The site addressed here poses a mixed chemical problem: its largely helical surface sets aromatic and aliphatic side chains among many acidic and basic ones, so a binder meets greasy and charged groups within a short distance of each other. The target is a DUF2383 domain-containing protein from a Deltaproteobacteria bacterium, possibly one domain of it, and the binder is a nanobody of 121 residues. All structures and binding outcomes here come from computation, not measurement.

Target sequence: MTSDECRAYLLRRHDGEVYGESLFGALATGTTDEDRRHKWRVLARLERETKERITAVLDRAGIVIPGSSASVQRGEADARRLSRVPWRDVMEGFRRELERFVTEFERAEALESSGREVGDLLRHITNHERALLEFVTRELEDRSEHSLQPVLALLRNPNVR

Starting nanobody: QVQLVESGGGLVQAGGSLRLSCAASGFLFNVWRMEWYRQAPGKEREGVASINIFGHGTRYADSVKGRFTISRDNAKNTVYLQMNSLKPEDTAVYYCNVDDSPSPFSKYNYWGQGTQVTVSA

This is the structural model for those sequences.
Amino acid sequence: MTSDECRAYLLRRHDGEVYGESLFGALATGTTDEDRRHKWRVLARLERETKERITAVLDRAGIVIPGSSASVQRGEADARRLSRVPWRDVMEGFRRELERFVTEFERAEALESSGREVGDLLRHITNHERALLEFVTRELEDRSEHSLQPVLALLRNPNVR
Amino acid sequence: QVQLVESGGGLVQAGGSLRLSCAASGFLFNVWRMEWYRQAPGKEREGVASINIFGHGTRYADSVKGRFTISRDNAKNTVYLQMNSLKPEDTAVYYCNVDDSPSPFSKYNYWGQGTQVTVSA
Repeated sequence: MTSDECRAYLLRRHDGEVYGESLFGALATGTTDEDRRHKWRVLARLERETKERITAVLDRAGIVIPGSSASVQRGEADARRLSRVPWRDVMEGFRRELERFVTEFERAEALESSGREVGDLLRHITNHERALLEFVTRELEDRSEHSLQPVLALLRNPNVR
Repeated sequence: QVQLVESGGGLVQAGGSLRLSCAASGFLFNVWRMEWYRQAPGKEREGVASINIFGHGTRYADSVKGRFTISRDNAKNTVYLQMNSLKPEDTAVYYCNVDDSPSPFSKYNYWGQGTQVTVSA
């Protein structure tokens, strides 16, 4: 992966995390079910922490991150739409897209040939997506009491259970 | 605000060649995936070819393998479809599609207006 391709990839992943944090945060605010609200908040936290990891690497490389107000607005709009969709249908839609994204992230990780810092970041980005795929899989397979476990394992705060 | 403009269609004799272009504007980064679709009269829209952000992972419909080549020029934000050995059954409106979804939770696909390809016997 060339330096320009890696830069474009990381900027794209950062934009995805901005969107995801906005989406899950807004879903949490609009959800009355306490268990589902908690799940949305944890997912929003994962998006934020991965965004922060990407930001740290880009800042160290002197790469300017463009403004993200459009992605915040898109996340809020999609949250309003998805709040009216049954939970299982939301999870099924997410699963299909997550399977595709995991494959693409694994490919990007495999193409990176240098730099422990960038390589570790790409591995974390892939693990983030895998944890989300496992979350939705458990929600769909009646393992919802344990669906957050893979996500919680990735969060920085050691008080995560 | 994302706009896709297809060009390069036209009338061509069977066995001939055409090169379609899809110019993208209104976004700041290389798109994740660009695809060509086609729709013949009275038929459903079908996928023809796709290419990812890195220019790898090309895919083709079986009916066009070996005759069509998808490529991209990231500097021009443009995707091409080189169509060789054209057959009358390739007659269709050809559409460019861009997957501009930054996240698996987003559904931002954009379509162009299409360009007509007509292959005469």

Numbering runs sequentially along each chain, without an antibody scheme. Each candidate is made from the current lead and compared with it, beginning with the starting nanobody. Replacements are always in the binder, whose three binding loops are CDR1, CDR2 and CDR3.

The first candidate changes Ser103 to Ala and Tyr110 to Ile, both in CDR3. Ser103 rests against target Tyr19, while Tyr110 only grazes target Arg74. Predicted affinity falls sharply, and the starting design remains the lead. The model finds no reliable placement for this binder. Both replacements remove a hydroxyl and one also removes a ring, but their effects cannot be separated.

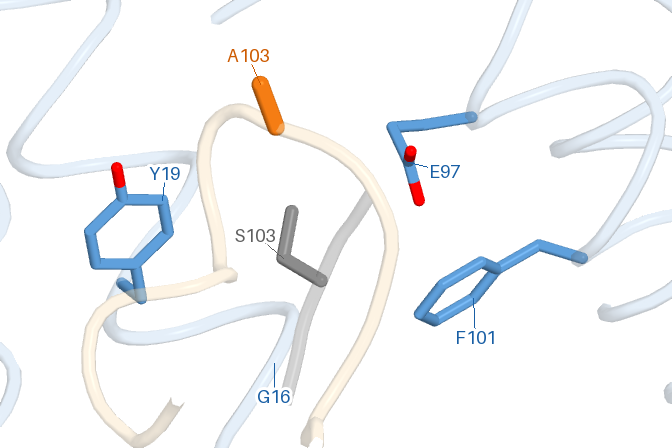
Ser103 to Ala, overlaid on the earlier pose near target Gly16, Tyr19, Glu97 and Phe101, with the old side chain gray, the new one orange and target residues blue. These views use one predicted model apiece and draw its polar contacts as dashes; the text counts only contacts that most of the models share.

The next candidate combines Phe29 to Tyr in CDR1 with Asn52 to Asp in CDR2. Phe29 has no persistent target contact, and Asn52 brushes target Glu104 and Arg107. The pair is predicted to stabilize the complex and becomes the current lead. Tyr29 lies against target Leu11, Arg12 and Asp15, Asp52 forms a salt bridge with Arg107, and binder Val31 gains contact with target Ala8, Tyr9 and Arg12. A ring with a polar tip and a complementary charge are both plausible contributors, though this comparison credits neither alone.

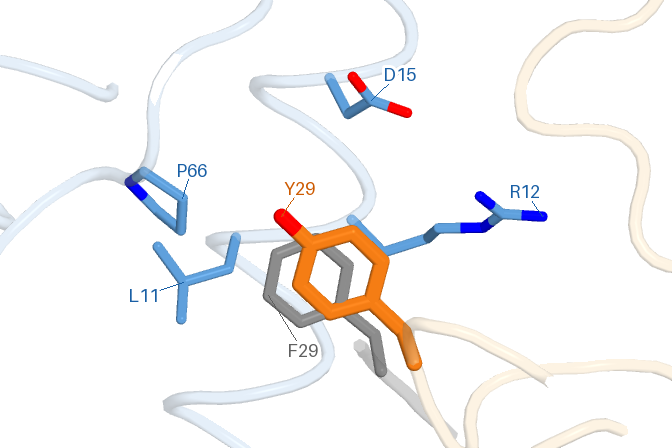
Phe29 to Tyr, with target Leu11, Arg12, Asp15 and Pro66.

Phe105 to Asp alters a CDR3 residue whose ring sits among target Leu23, Phe24, Phe94, Leu98 and Leu132 and whose backbone hydrogen-bonds to Tyr19. By the model, this candidate is far less likely to bind, and it is set aside. No dependable bound arrangement emerges. Aspartate would probably leave the hydrophobic pocket underfilled while forcing a charge to shed its water there.

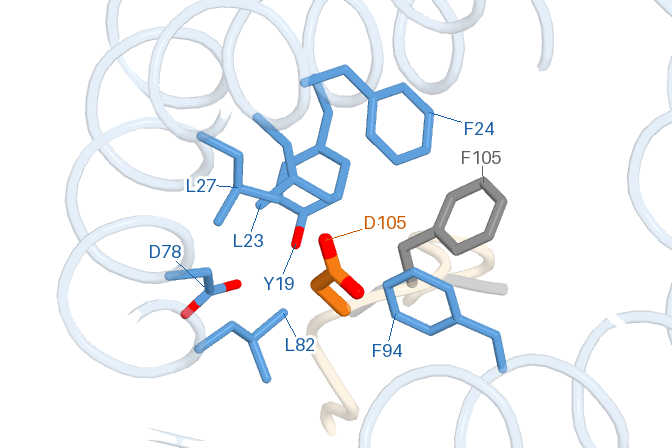
Phe105 to Asp, overlaid on the earlier pose among target Tyr19, Leu23, Phe24 and Phe94.

Another CDR3 candidate pairs Ser103 to Gly with Tyr108 to Phe. In the lead, Ser103 contacts target Tyr19, and Tyr108 both lies against and hydrogen-bonds to target Arg74. Predicted affinity decreases greatly, so neither replacement is kept. The binder's position becomes uncertain. Glycine may loosen the loop, and phenylalanine lacks a hydroxyl for hydrogen bonding. Both candidates that alter Ser103 fare badly, but each carries a second change.

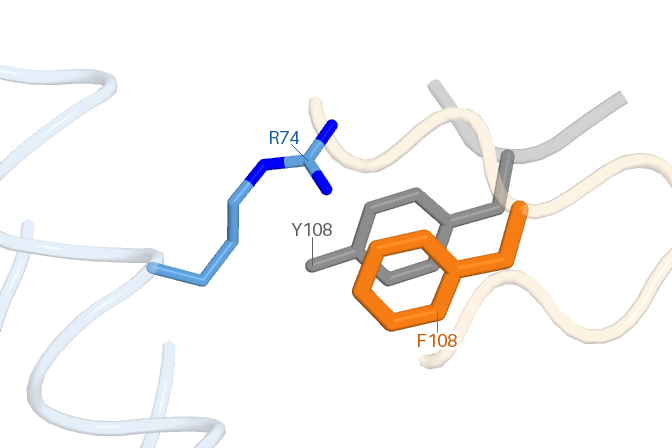
Tyr108 to Phe, with target Arg74.

Pro104 to Leu changes the CDR3 residue nestled against target Glu97, Leu98, Phe101 and Glu129. It is predicted to destabilize the complex severely, and the lead stands. The binder shifts, with Leu104 reaching target Phe24 and Phe94 instead. Binder Tyr29 and Trp32 pick up contacts, while Val31 loses its own. Proline's compact ring and restricted backbone probably hold the loop in a shape that a larger, more flexible side chain cannot preserve.

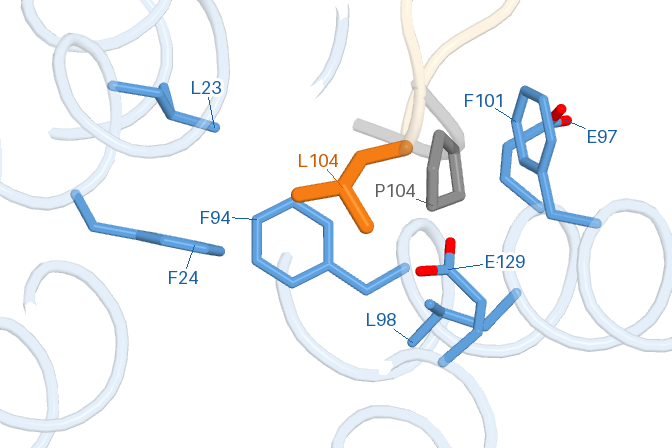
Pro104 to Leu, with target Phe24, Phe94, Glu97, Leu98, Phe101 and Glu129.

In CDR2, Phe54 to Leu replaces a ring that touches target Met1, Tyr9, Ala108 and Leu111. Predicted affinity rises, and this candidate becomes the current lead. Leu54 keeps all those partners except Leu111. CDR1 contacts also rearrange: binder Leu28 and Tyr29 meet target Pro66, and Asn30 meets Ala8, while Val31 withdraws. The smaller hydrophobic side chain may let the neighboring loops settle more favorably.

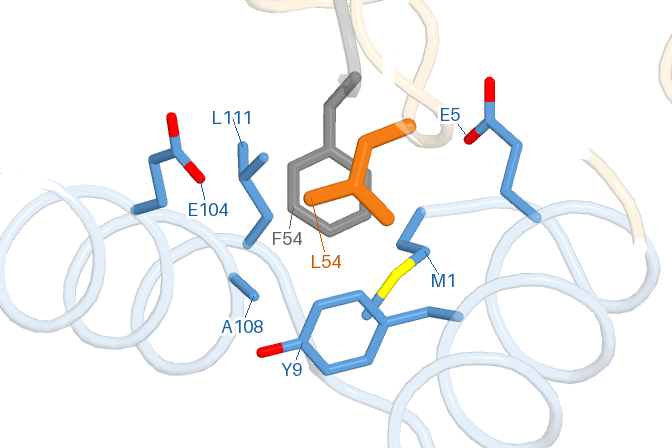
Phe54 to Leu, with target Met1, Tyr9, Ala108 and Leu111.

Asp52 to Leu acts on the CDR2 residue that is salt-bridged to target Arg107. The result is a large fall in predicted affinity, and Asp52 stays. Leu52 touches target Glu104, and binder Arg33 presses against the like-charged target Arg100. In CDR1, Leu28 loses target Pro66, and Tyr29 loses Leu11 and Arg12. Trading an ion pair for a nonpolar group between charged residues is the likely cost, which supports a role for aspartate here.

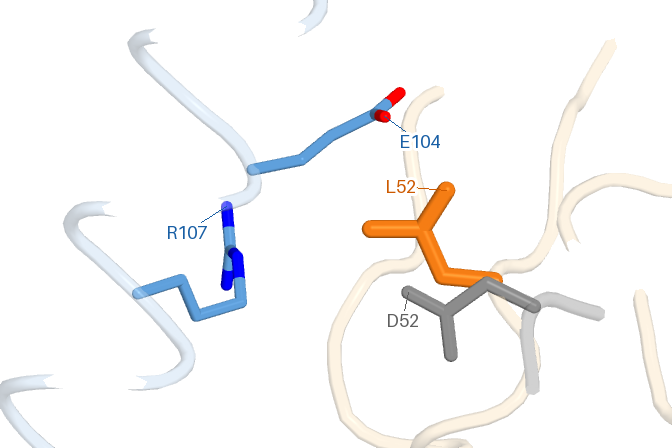
Asp52 to Leu, with target Glu104 and Arg107.

Asn30 to Gly removes a CDR1 side chain that rests on target Ala8. This candidate is less likely to bind, by the model, and is not carried forward. Gly30 makes only a glancing contact with target Arg12. Binder Trp32 loses target Phe105, Ile53 loses Ala8, and Asp100 loses a backbone hydrogen bond to Arg74. Such scattered losses suggest that added backbone freedom unsettles the loops.

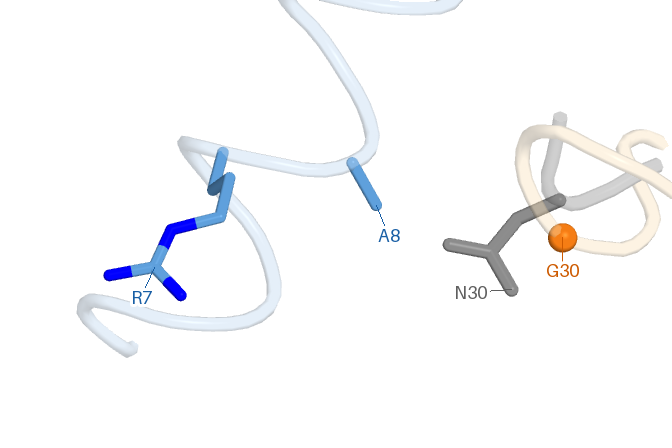
Asn30 to Gly, with target Arg7 and Ala8.

Ile53 to Met changes a CDR2 residue lying against target Ala8, Tyr9 and Arg12. Predicted affinity increases, making this the current lead. Met53 has the same three partners, and binder Asn30 loses its firm contact with Ala8, so the contacts do not explain the gain. An unbranched, flexible side chain may simply conform better to this helix surface.

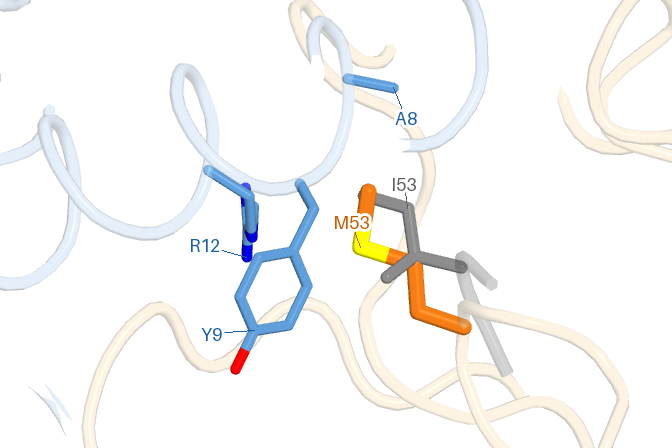
Ile53 to Met, with target Ala8, Tyr9 and Arg12.

Asp100 to Gly concerns a CDR3 residue that engages target Arg12 and Arg74 through both salt bridges and backbone hydrogen bonds. The replacement is predicted to destabilize the complex strongly and is discarded. The model cannot settle on a bound orientation. One carboxylate appears to tie two arginines to the loop, and glycine would remove that charge while freeing the backbone that also holds them.

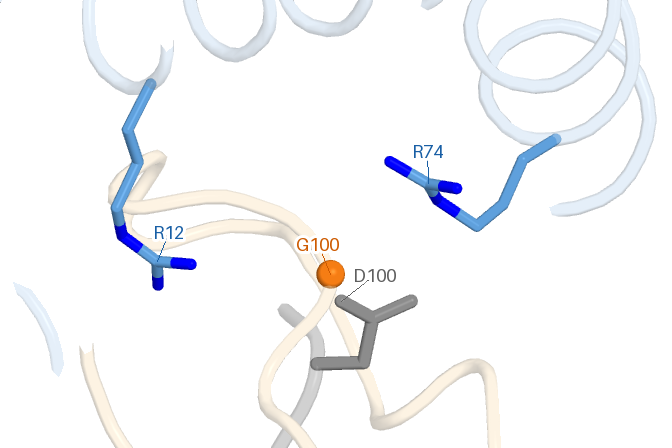
Asp100 to Gly, with target Arg12 and Arg74.

The following candidate joins Asn30 to Ser with Leu54 to Glu. Asn30 now only skims target Ala8 and Arg12, whereas Leu54 contacts target Met1, Tyr9 and Ala108. Predicted affinity falls steeply, leaving the lead unchanged. Ser30 is as peripheral as the asparagine, but Glu54 gives up Tyr9 and Ala108 and touches Met1 and Leu111. Binder Pro102 also moves from target Tyr19 to Gly16. A charge on a mostly nonpolar patch near target Glu5 is the more obvious suspect, although it is not tested alone.

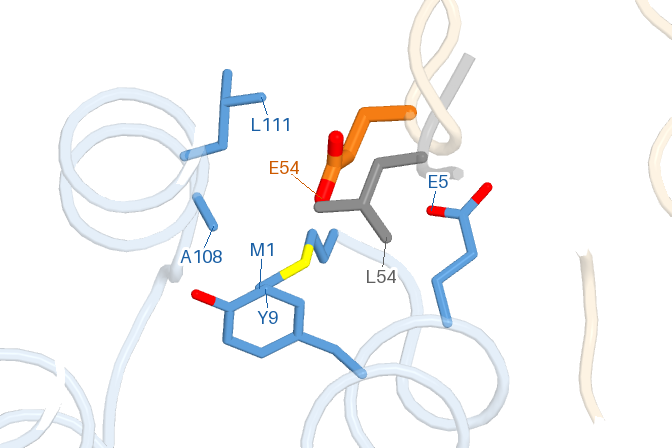
Leu54 to Glu, with target Met1, Glu5, Tyr9, Ala108 and Leu111.

The same positions are varied with Asn30 to Lys and Leu54 to Phe, again starting from light contact with target Ala8 and Arg12 and closer contact with Met1, Tyr9 and Ala108, respectively. The model rates this candidate less likely to bind, and it is dropped. Lys30 reaches Ala8, and Phe54 adds target Glu5 and Leu111 to leucine's partners, so wider contact brings no benefit. The result agrees with the earlier preference for leucine over phenylalanine, though a lysine near target Arg12 may contribute.

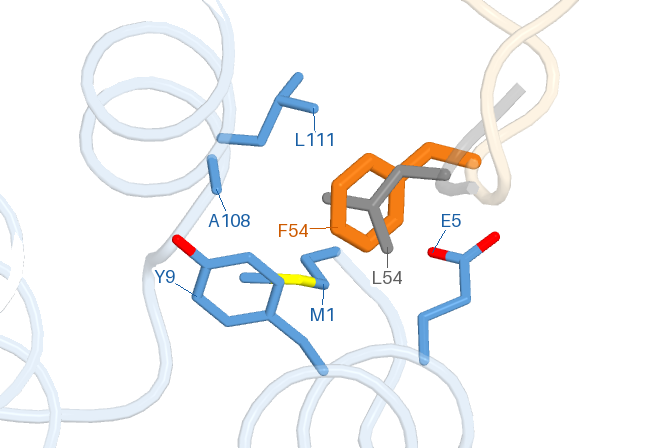
Leu54 to Phe, with target Met1, Glu5, Tyr9, Ala108 and Leu111.

Pro102 to Glu and Pro104 to Phe together replace both CDR3 prolines. Pro102 lies on target Asp15 and Tyr19, and Pro104 on Glu97, Leu98, Phe101 and Glu129. A large decrease in predicted affinity follows, and both prolines are retained. No trustworthy complex is obtained. The loop loses two backbone restraints while gaining a charge and a bulky ring, any of which could disrupt its fit.

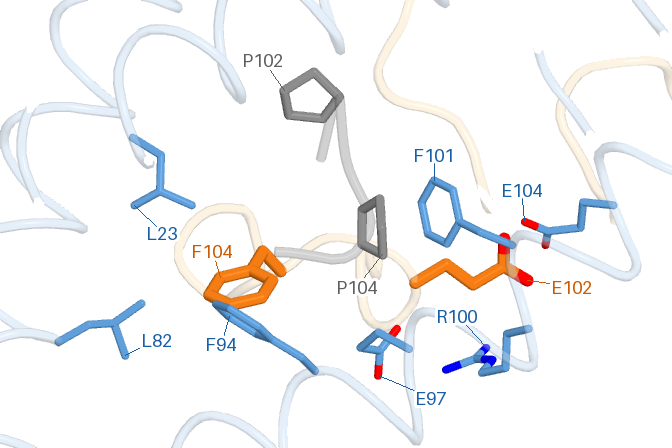
Pro102 to Glu and Pro104 to Phe, overlaid on the earlier pose near target Phe94, Glu97, Arg100 and Phe101.

A further candidate makes the replacements Tyr29 to Arg in CDR1 and Tyr108 to Gln in CDR3. Tyr29 spans target Leu11, Arg12, Asp15 and Pro66, while Tyr108 lies on Arg74 and hydrogen-bonds to Asp78. The combination is predicted to destabilize the complex greatly and is not adopted. Arg29 stays against Arg12 and forms a salt bridge with Asp15, but loses Leu11 and Pro66. Gln108 touches and hydrogen-bonds to Arg74 but loses Asp78. Binder Leu28 and Pro102 also lose target Pro66 and Tyr19, respectively. The new polar interactions apparently cannot compensate for the two tyrosines, whose separate shares are unknown.

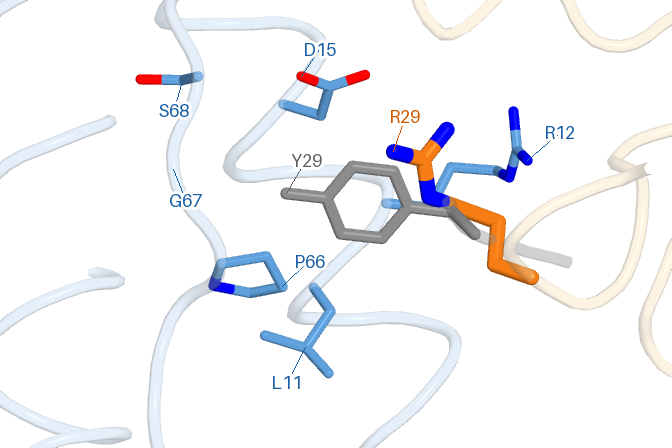
Tyr29 to Arg, with target Leu11, Arg12, Asp15 and Pro66.

Pro102 to Glu is then made alone, at the CDR3 contact with target Asp15 and Tyr19. Predicted affinity falls sharply, and the lead holds. The binder again lacks a well-defined placement, so this replacement suffices for a large loss without any change at position 104. Repulsion from Asp15 and the loss of proline's rigidity are both likely explanations.

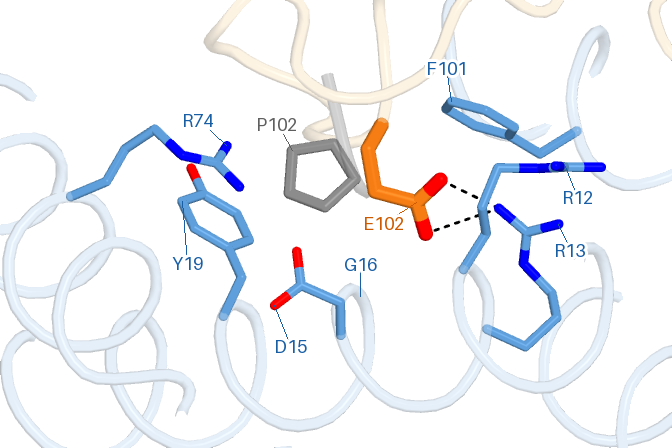
Pro102 to Glu, with target Arg12, Asp15, Gly16 and Tyr19.

Met53 to Leu and Leu54 to Ile vary two adjacent hydrophobic residues in CDR2. Met53 covers target Ala8, Tyr9 and Arg12, and Leu54 meets Met1, Tyr9 and Ala108. Predicted affinity decreases, so the pair is left behind. Ile54 keeps the same partners, but Leu53 retains only Ala8. Binder Tyr29 loses target Arg12, and Asp52 comes close to the like-charged target Glu104, although binder Asn30 and Lys107 gain contacts. Reduced reach at position 53 would fit the earlier preference for methionine, but branching at 54 could also matter.

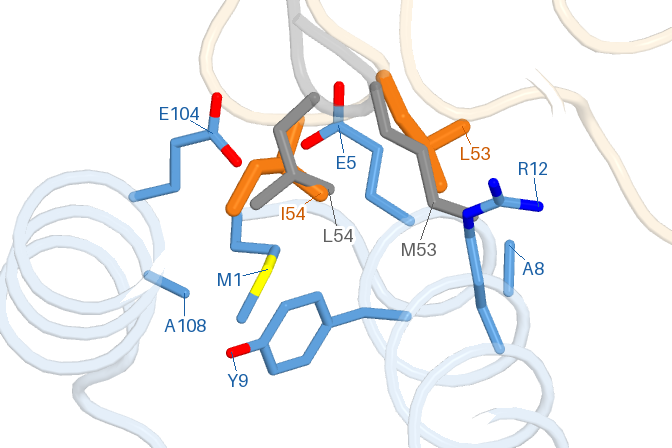
Met53 to Leu and Leu54 to Ile, with target Met1, Ala8, Tyr9, Arg12 and Ala108.

Tyr29 to Phe removes only the hydroxyl from the CDR1 ring that contacts target Leu11, Arg12, Asp15 and Pro66. By the model, the candidate is much less likely to bind, and Tyr29 is kept. Its docking is too uncertain to interpret. The hydroxyl may help seat the ring on this partly polar patch, consistent with Phe29 making no lasting contact in the starting design. However, no hydrogen bond is identified for it, and the starting design does dock, so the contacts leave the size of the loss unexplained.

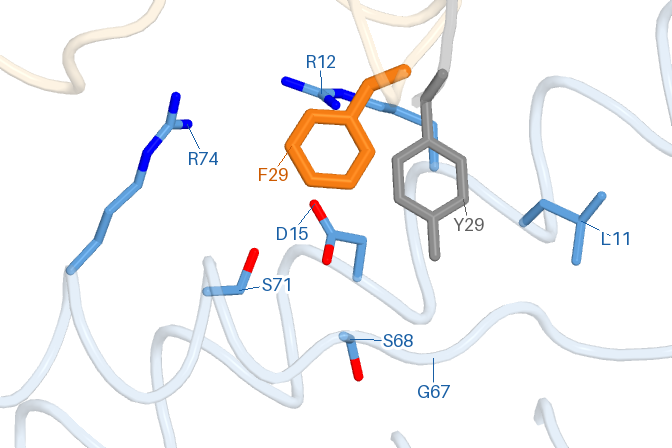
Tyr29 to Phe, overlaid on the earlier pose near target Leu11, Arg12, Asp15, Ser71 and Arg74.

The best design overall carries Phe29 to Tyr, Asn52 to Asp, Ile53 to Met and Phe54 to Leu, with CDR3 unchanged. Its predicted affinity is far higher than that of the starting nanobody, although confidence in the modelled interface is only moderate.

Final nanobody: QVQLVESGGGLVQAGGSLRLSCAASGFLYNVWRMEWYRQAPGKEREGVASIDMLGHGTRYADSVKGRFTISRDNAKNTVYLQMNSLKPEDTAVYYCNVDDSPSPFSKYNYWGQGTQVTVSA

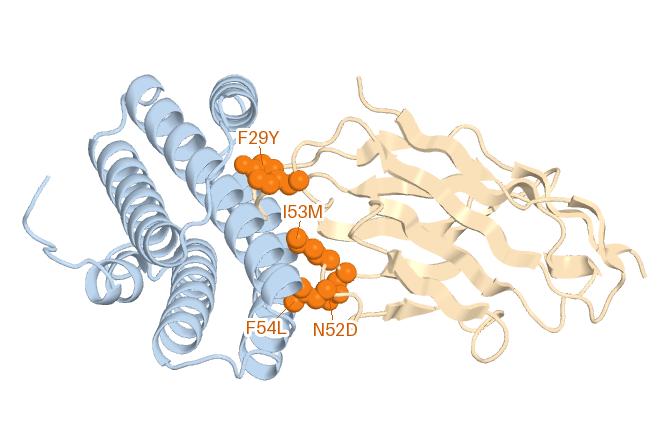
The final complex, with the target pale blue, the binder pale orange and side chains that differ from the start as orange spheres.

For this target, the predictions favor a CDR3 that places an aromatic Phe105 in the pocket formed by target Leu23, Phe24, Phe94, Leu98 and Leu132, supported by prolines at 102 and 104. They favor acidic binder residues facing the target's arginines: Asp100 for Arg12 and Arg74, and Asp52 for Arg107. Near the target's N-terminal helix, they prefer tyrosine at binder position 29, flexible methionine at 53 and medium-sized leucine at 54. Binder Ser103, Tyr108 and Tyr110 are reasonable to keep, though they are changed only in combinations. Binder Trp32 and Arg33 also sit in the modelled interface, both engaging target Glu104, but are never varied.

The predictions disfavor charge in the hydrophobic pocket, an acid at binder position 102 beside target Asp15 and, less certainly, an acid at 54. They also argue against glycine at 30 or 100, leucine at 52 or 104, and adding bulk merely to touch more of the target.